The target, a CBS domain-containing protein from Chlorobiaceae: MLRLEELRDAIKGEIFVQEDMAKHDIRKVTGVADILVKPTGKKDLEKVLKLLRKSQFPYVVINKKGKVIFPDDHYRGVVILTD

The starting design, a 69-residue minibinder: QSLLELMMPPNLTPSATPIQLQAFRSMYEDMIESGEASEEEVALVKRFIDELEAAQRAFEEERKRRQNN

A model of the two together, with the target as the first chain:
Amino acid sequence: MLRLEELRDAIKGEIFVQEDMAKHDIRKVTGVADILVKPTGKKDLEKVLKLLRKSQFPYVVINKKGKVIFPDDHYRGVVILTD
Amino acid sequence: QSLLELMMPPNLTPSATPIQLQAFRSMYEDMIESGEASEEEVALVKRFIDELEAAQRAFEEERKRRQNN
Repeated sequence: MLRLEELRDAIKGEIFVQEDMAKHDIRKVTGVADILVKPTGKKDLEKVLKLLRKSQFPYVVINKKGKVIFPDDHYRGVVILTD
Repeated sequence: QSLLELMMPPNLTPSATPIQLQAFRSMYEDMIESGEASEEEVALVKRFIDELEAAQRAFEEERKRRQNN
């Protein structure tokens, strides 16, 4: 089970809940993510990935230049946005 | 365990797999275009794409079977 407090304690980056992904300058990515995480580097990214794998919570890693199109208006999981 | 390996979720699901496939395909294109990734990293991402494509086909076959039954 993913605990939001544990995630916030583990990383330095930003965490958004029920977040409209269009607000984050992600081309061709629309809709709302359950959780959007913007890690601040490789160490930050590694920490969030390990936590999500341990919790078995769904996630996807995308970058700002990515060509990812979400099929639904609401992604059920964690979207990790990297530079 | 490398950072790339961590980016591949351990459990593949029907809803997430198409999105993950797009993300890894975009990453693969960037790796080839930049030329900065090692041969091992490129091979790993290609393996992930192959696994995701196989999973997606399996999920679609199961989906069609359930709809017809």

The site has two parts. Binder helix 1 and the following loop lie against a target helix bearing K42, L45, E46, L49, K50 and R53, and reach the strand residues Y59 and V61. Binder helix 2 meets a largely hydrophobic patch formed by target V60, V68, I69, F70, P71 and Y75. All structures and binding outcomes here are computed, not measured. The working design is the best so far, initially the starting sequence.

## Design 1

Problem: Do E5P, I19V and S26T make the binder less effective in the prediction?

Solution: Yes, much less effective, with no reliable pose. Binder I19 originally rests against target V60, F70, P71 and Y75, and valine offers less to fill that patch. Proline may also distort helix 1, where E5 makes a backbone hydrogen bond to target R53. S26 is peripheral.

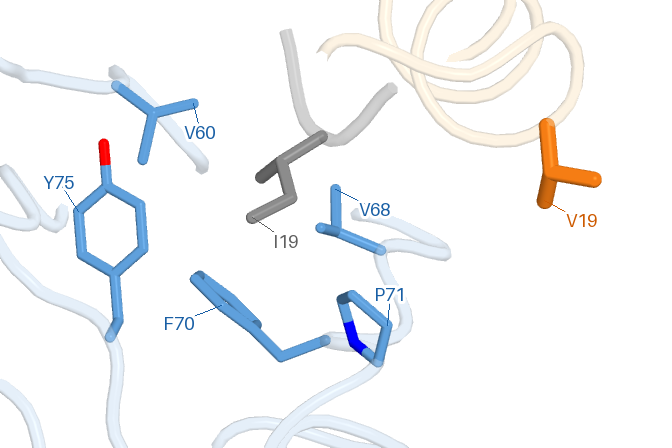
I19V overlaid on the earlier pose near target V60, F70, P71 and Y75, with the old side chain gray, the new orange and the target blue. The close-ups each come from a single predicted structure, whose polar contacts are dashed; the description keeps to bonds found in a majority of the models.

## Design 2

Problem: With L3K, L6Q and Q22N, is predicted binding tightened or loosened?

Solution: Greatly loosened, by the look of it, and no convincing complex forms. Binder L3 covers target K42, L45 and E46, while L6 covers L49, K50 and R53. Polar replacements probably suit the target's leucines poorly. Asparagine may also be too short to keep binder Q22's hydrogen bond to the target I69 backbone.

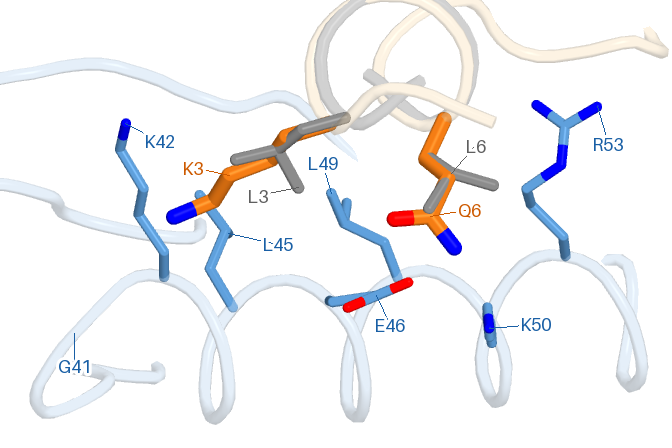
L6Q and L3K on the earlier pose, beside target L45, L49 and R53.

## Design 3

Problem: What do L3K, Q22R and A23M do to the strength of the complex?

Solution: They are predicted to weaken it sharply, leaving the binder's placement uncertain. L3K brings positive charge near target K42, Q22R replaces a hydrogen-bonding amide, and A23M may crowd the target strand at V60 to I62. Any of these could be responsible.

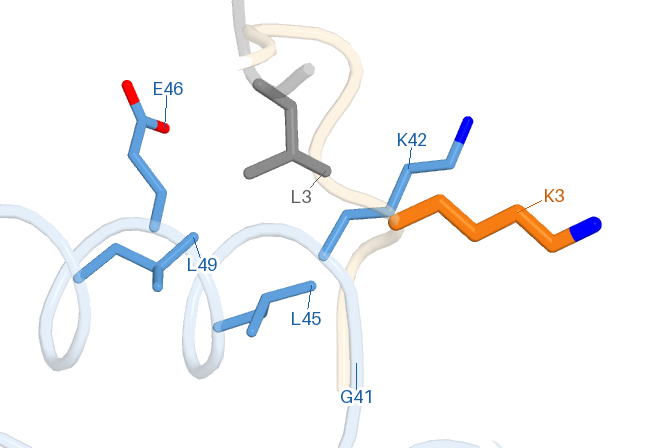
L3K on the earlier pose, near target K42, L45 and E46.

## Design 4

Problem: What's the verdict on Q1L, A16T and E60D?

Solution: Neutral. Predicted binding is about unchanged, and the working design stays. Before and after, binder position 1 only brushes target R53, position 16 grazes target Y75, and position 60, in helix 3, has no lasting contact.

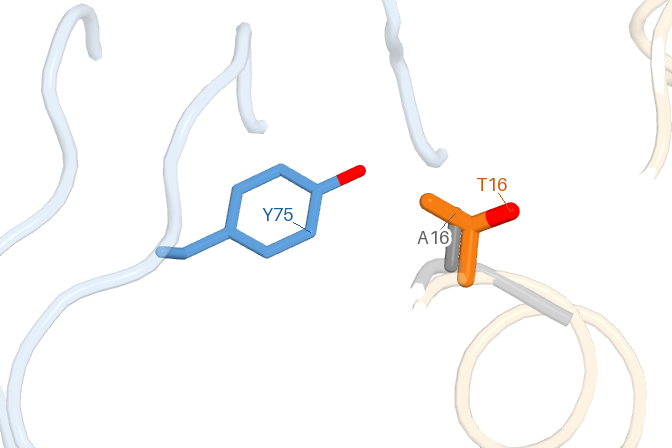
A16T beside target Y75.

## Design 5

Problem: Claim: the M7L, P9V, Q22I variant binds better than the working design. Agree or disagree?

Solution: Disagree; it is predicted to bind far worse, without a dependable pose. Binder M7 originally reaches target V61, and the loop residue P9 leans on target Y59. Branched replacements may fit poorly or relax the loop, and isoleucine cannot make binder Q22's side-chain hydrogen bond.

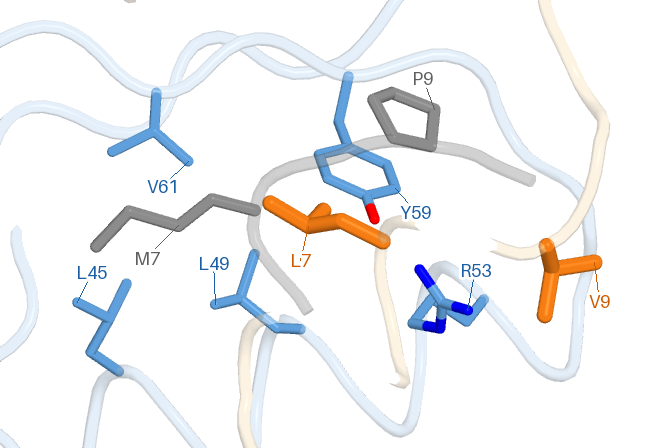
M7L and P9V on the earlier pose, near target Y59 and V61.

## Design 6

Problem: Compared with the working design, does the I19E, A23I, D30Y version have improved binding?

Solution: No, predicted binding declines steeply, and no clear pose emerges. I19E puts a carboxylate against target V60 and F70, where shedding its water is probably costly. A23I adds bulk near the target strand, while binder D30 only skims target N63 to begin with.

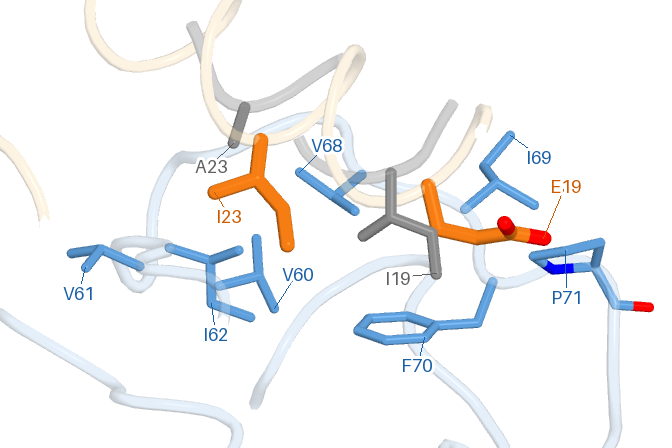
I19E and A23I on the earlier pose, among target V60, I62, V68 and F70.

## Design 7

Problem: Do L3A, I19V and Q22A render the binder less effective?

Solution: Yes, it is predicted to be less effective. Binder A3 keeps target E46 but loses K42 and L45. Binder V19 holds target V60 and F70 and adds V68, but gives up P71 and Y75. Binder A22 loses the hydrogen bond to target I69. The shorter side chains seem to fit while covering less of the site.

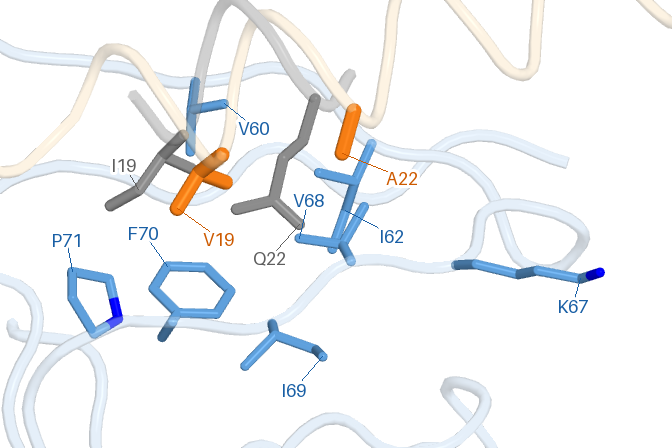
I19V and Q22A with target V60, V68, I69 and F70.

## Design 8

Problem: With L3Q, Q20Y and S26W, is binding tightened or loosened?

Solution: Much loosened, according to the prediction, with no trustworthy pose. Binder Q20 originally lies on target V60 and hydrogen-bonds to the Y59 backbone, a geometry tyrosine is unlikely to copy. L3Q reduces hydrophobic surface, and S26W may crowd target G66 and K67.

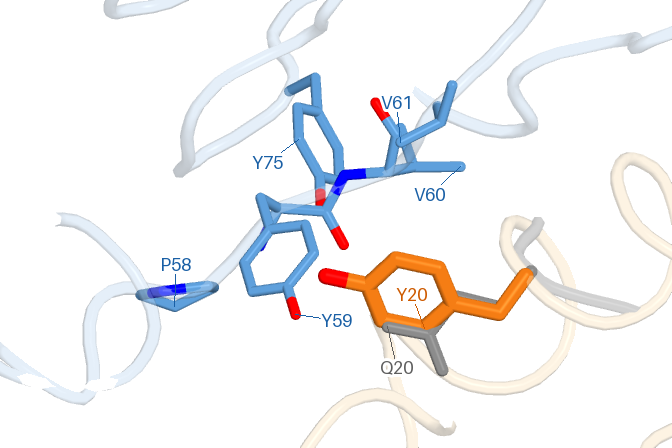
Q20Y on the earlier pose, beside target Y59, V60 and V61.

## Design 9

Problem: What do M8Q, N11F and R57K do to the strength of the complex?

Solution: They greatly weaken the modelled complex, whose arrangement becomes uncertain. The contacts do not explain this well: binder M8 bonds to target R53 through its backbone, N11 merely grazes target Q56, and binder R57 makes no persistent contact.

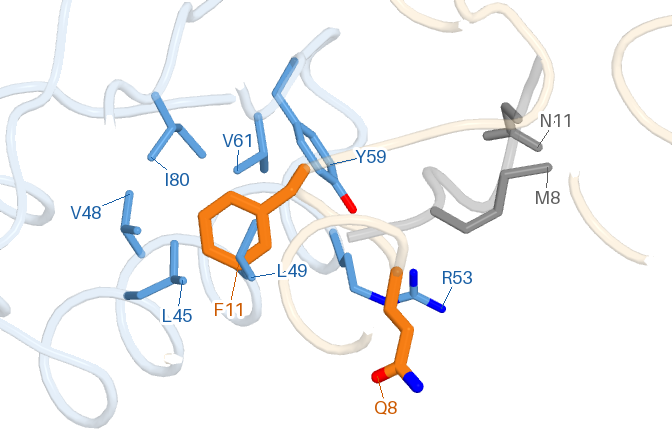
N11F and M8Q on the earlier pose, with target L49, R53 and Y59.

## Design 10

Problem: What's the verdict on L6K, P9A and Q22I?

Solution: Unfavourable, with far weaker predicted binding and no settled pose. L6K places a positive charge by target K50 and R53, where repulsion is plausible. P9A removes the ring resting on target Y59, and Q22I removes the amide that bonds to target I69.

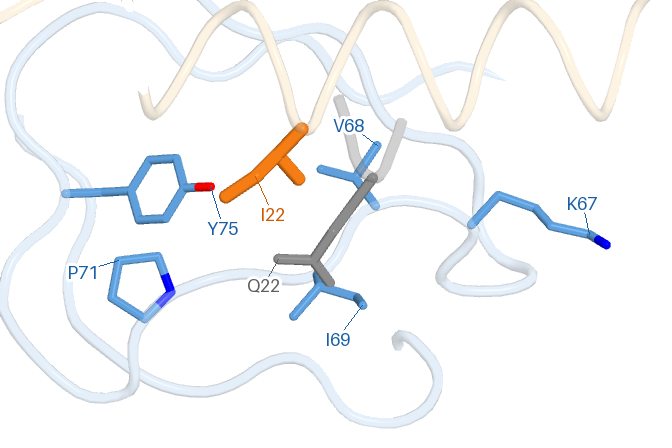
Q22I near target K67, V68 and I69.

## Design 11

Problem: Claim: L3R, L6D and I19E improve on the working design. Agree or disagree?

Solution: Disagree; computed binding is far worse, and the binder finds no convincing position. Hydrophobic residues become charged on both halves of the interface. Aspartate might pair with target K50 or R53, but any such attraction apparently cannot repay the lost packing.

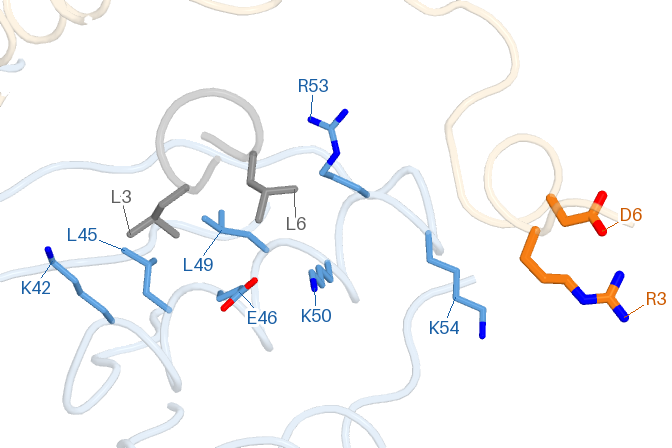
L3R and L6D on the earlier pose, along target K42, L45, L49 and R53.

## Design 12

Problem: Does the L6H, M7E, S26F version bind better than the working design?

Solution: No, predicted binding falls a long way, with the pose unresolved. Histidine and glutamate probably match target L49 and V61 less well than leucine and methionine do. S26F also adds a large ring beside the target loop at G66.

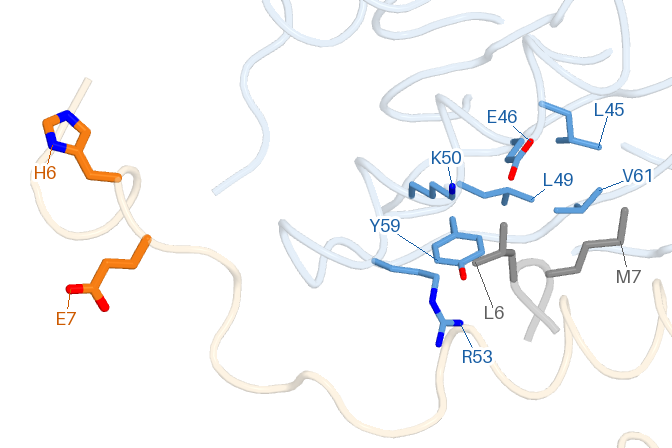
L6H and M7E on the earlier pose, near target L49, Y59 and V61.

## Design 13

Problem: Do P18T, A23N and V42I render the binder less effective?

Solution: No, it is predicted to be far more effective, and all three substitutions enter the working design. Where binder A23 hardly meets the target strand, N23 hydrogen-bonds to the backbone of target V61 and N63 and rests against I62. Binder T18 lightly touches target I69 and P71, and replacing proline may let helix 2 settle differently. Binder position 42 stays off the interface. The new hydrogen bonds are conspicuous, but this design cannot assign credit to any single substitution.

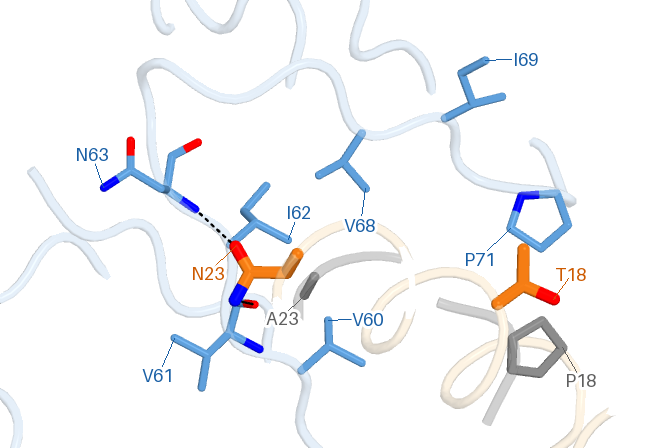
A23N and P18T with target V61, I62, N63, I69 and P71.

## Design 14

Problem: With P10G, A16T and N23Q, is predicted binding tightened or loosened?

Solution: Greatly loosened, it seems, and the binder sits differently. Binder Q23 abandons target V61, I62 and N63, instead touching P58 and hydrogen-bonding to Y75 and the Y59 backbone. Binder G10 loses proline's contact with target Y59, and T16 only brushes target P71. A longer amide or a more flexible loop could drive the shift.

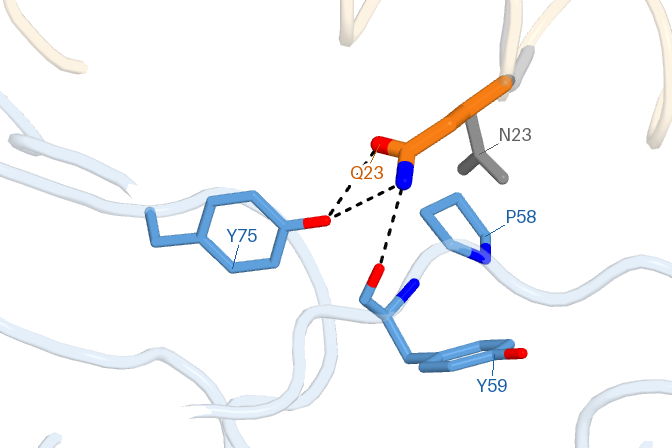
N23Q near target P58, Y59 and Y75, with the old binder overlaid on the new pose.

## Design 15

Problem: What do A16T, N23A and K64R do to the strength of the complex?

Solution: They strengthen it in the prediction, and this becomes the working design. Unlike alanine, binder T16 sits against target V60 and hydrogen-bonds to Y75. Binder A23 gives up asparagine's hydrogen bonds but keeps target I62, and binder R64 has no regular contact. A backbone hydrogen bond to target R53 passes from binder E5 to L6.

Binder N23 is therefore dispensable here. T16 plausibly supplies the gain, yet it lacks these contacts in designs 4 and 14, so its value probably depends on how helix 2 is seated.

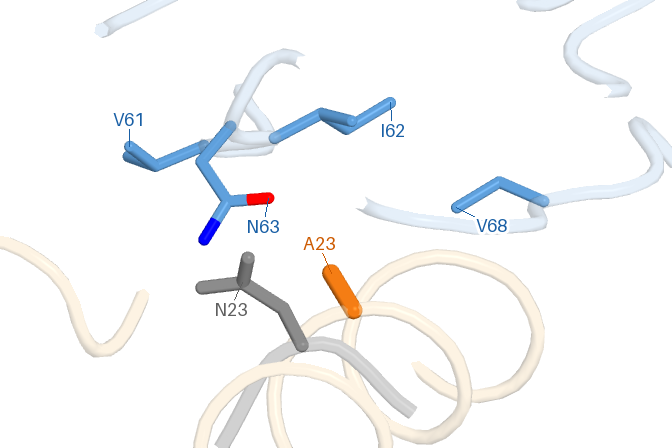
N23A beside target V61, I62, N63 and V68.

## Design 16

Problem: What's the verdict on L3K, I19T and S26V?

Solution: Unfavourable, with much weaker predicted binding. The smaller, more polar binder T19 keeps target V60, F70 and Y75 but loses I62, V68 and P71. Binder K3 only skims the target helix, L6 loses its bond to target R53, and T16 leaves target V60. New contacts from binder V26 and D30 to target G66 and K65, respectively, seem too peripheral to compensate.

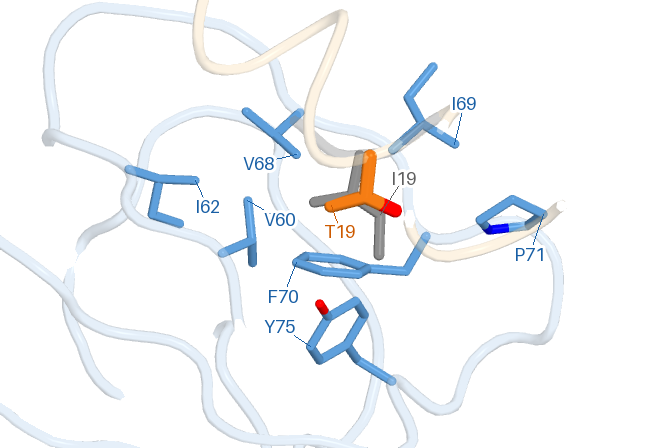
I19T among target V60, I62, V68, F70, P71 and Y75.

## Design 17

Problem: Claim: the T18V, I19M, Q20Y variant is a better binder than the working design. Agree or disagree?

Solution: Disagree; it is expected to bind far worse. Binder V18 loses target P71, and M19 loses target I62 and P71, suggesting that shape matters as well as hydrophobicity. Binder Y20 stays on target V60 but lacks the hydrogen bond that Q20 now makes to the target V61 backbone. Binder T16 also loses its hold on target V60 and Y75, while S26 gains a bond to the target K65 backbone.

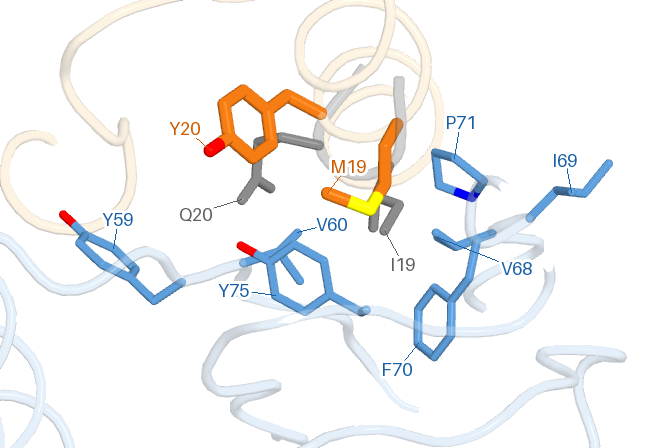
I19M and Q20Y with target V60, V68, F70 and Y75.

## Design 18

Problem: Compared with the working design, does the P9M, Q22Y, D30E version have improved binding?

Solution: No, predicted binding declines sharply. Binder Y22 lies against target V68 and I69 without glutamine's hydrogen bond. Binder T16 loses target V60 and Y75, and T18 loses target P71, suggesting that helix 2 is unseated. Added contacts, from binder M9 to target P58 and binder E30 to target K65, do not rescue it.

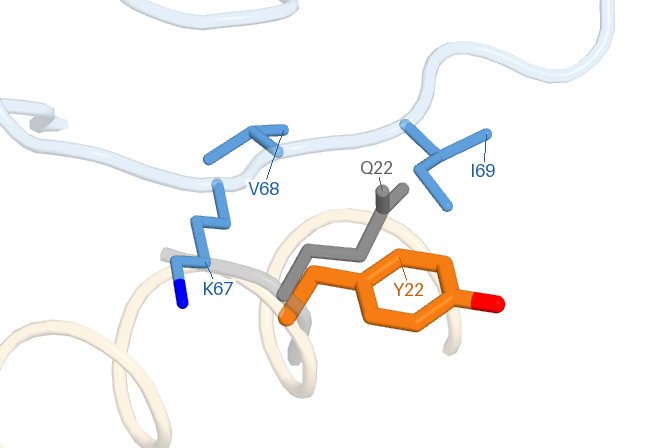
Q22Y beside target K67, V68 and I69.

## What the target wants

Design 15 is the best overall, with far better predicted binding than the start. It carries A16T, P18T, V42I and K64R: QSLLELMMPPNLTPSTTTIQLQAFRSMYEDMIESGEASEEEIALVKRFIDELEAAQRAFEEERRRRQNN

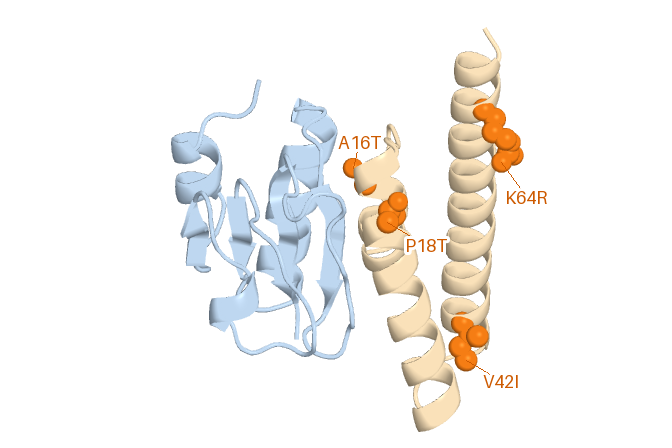
The final complex, with the target pale blue, the binder pale orange and side chains that differ from the start as orange spheres.

The predictions favor hydrophobic side chains at binder L3, L6 and M7, against target L45, L49 and V61. They also favor keeping binder P9 and P10 on target Y59, with the nearby binder backbone hydrogen-bonding to target R53.

On binder helix 2, they favor isoleucine at 19 to fill the patch around target V60 and F70, and glutamines at 20 and 22 to bond to the target backbone at V61 and I69. Binder threonines at 16 and 18 add contacts with target Y75 and P71, and alanine or asparagine at 23 fits beside target I62.

The predictions disfavor charged, polar or shortened replacements for the hydrophobic anchors, loss of either glutamine, and larger residues at binder position 23. Extra contacts at the rim do not appear to offset losses at the centre. Because the substitutions come in groups, each preference for a single position remains an inference.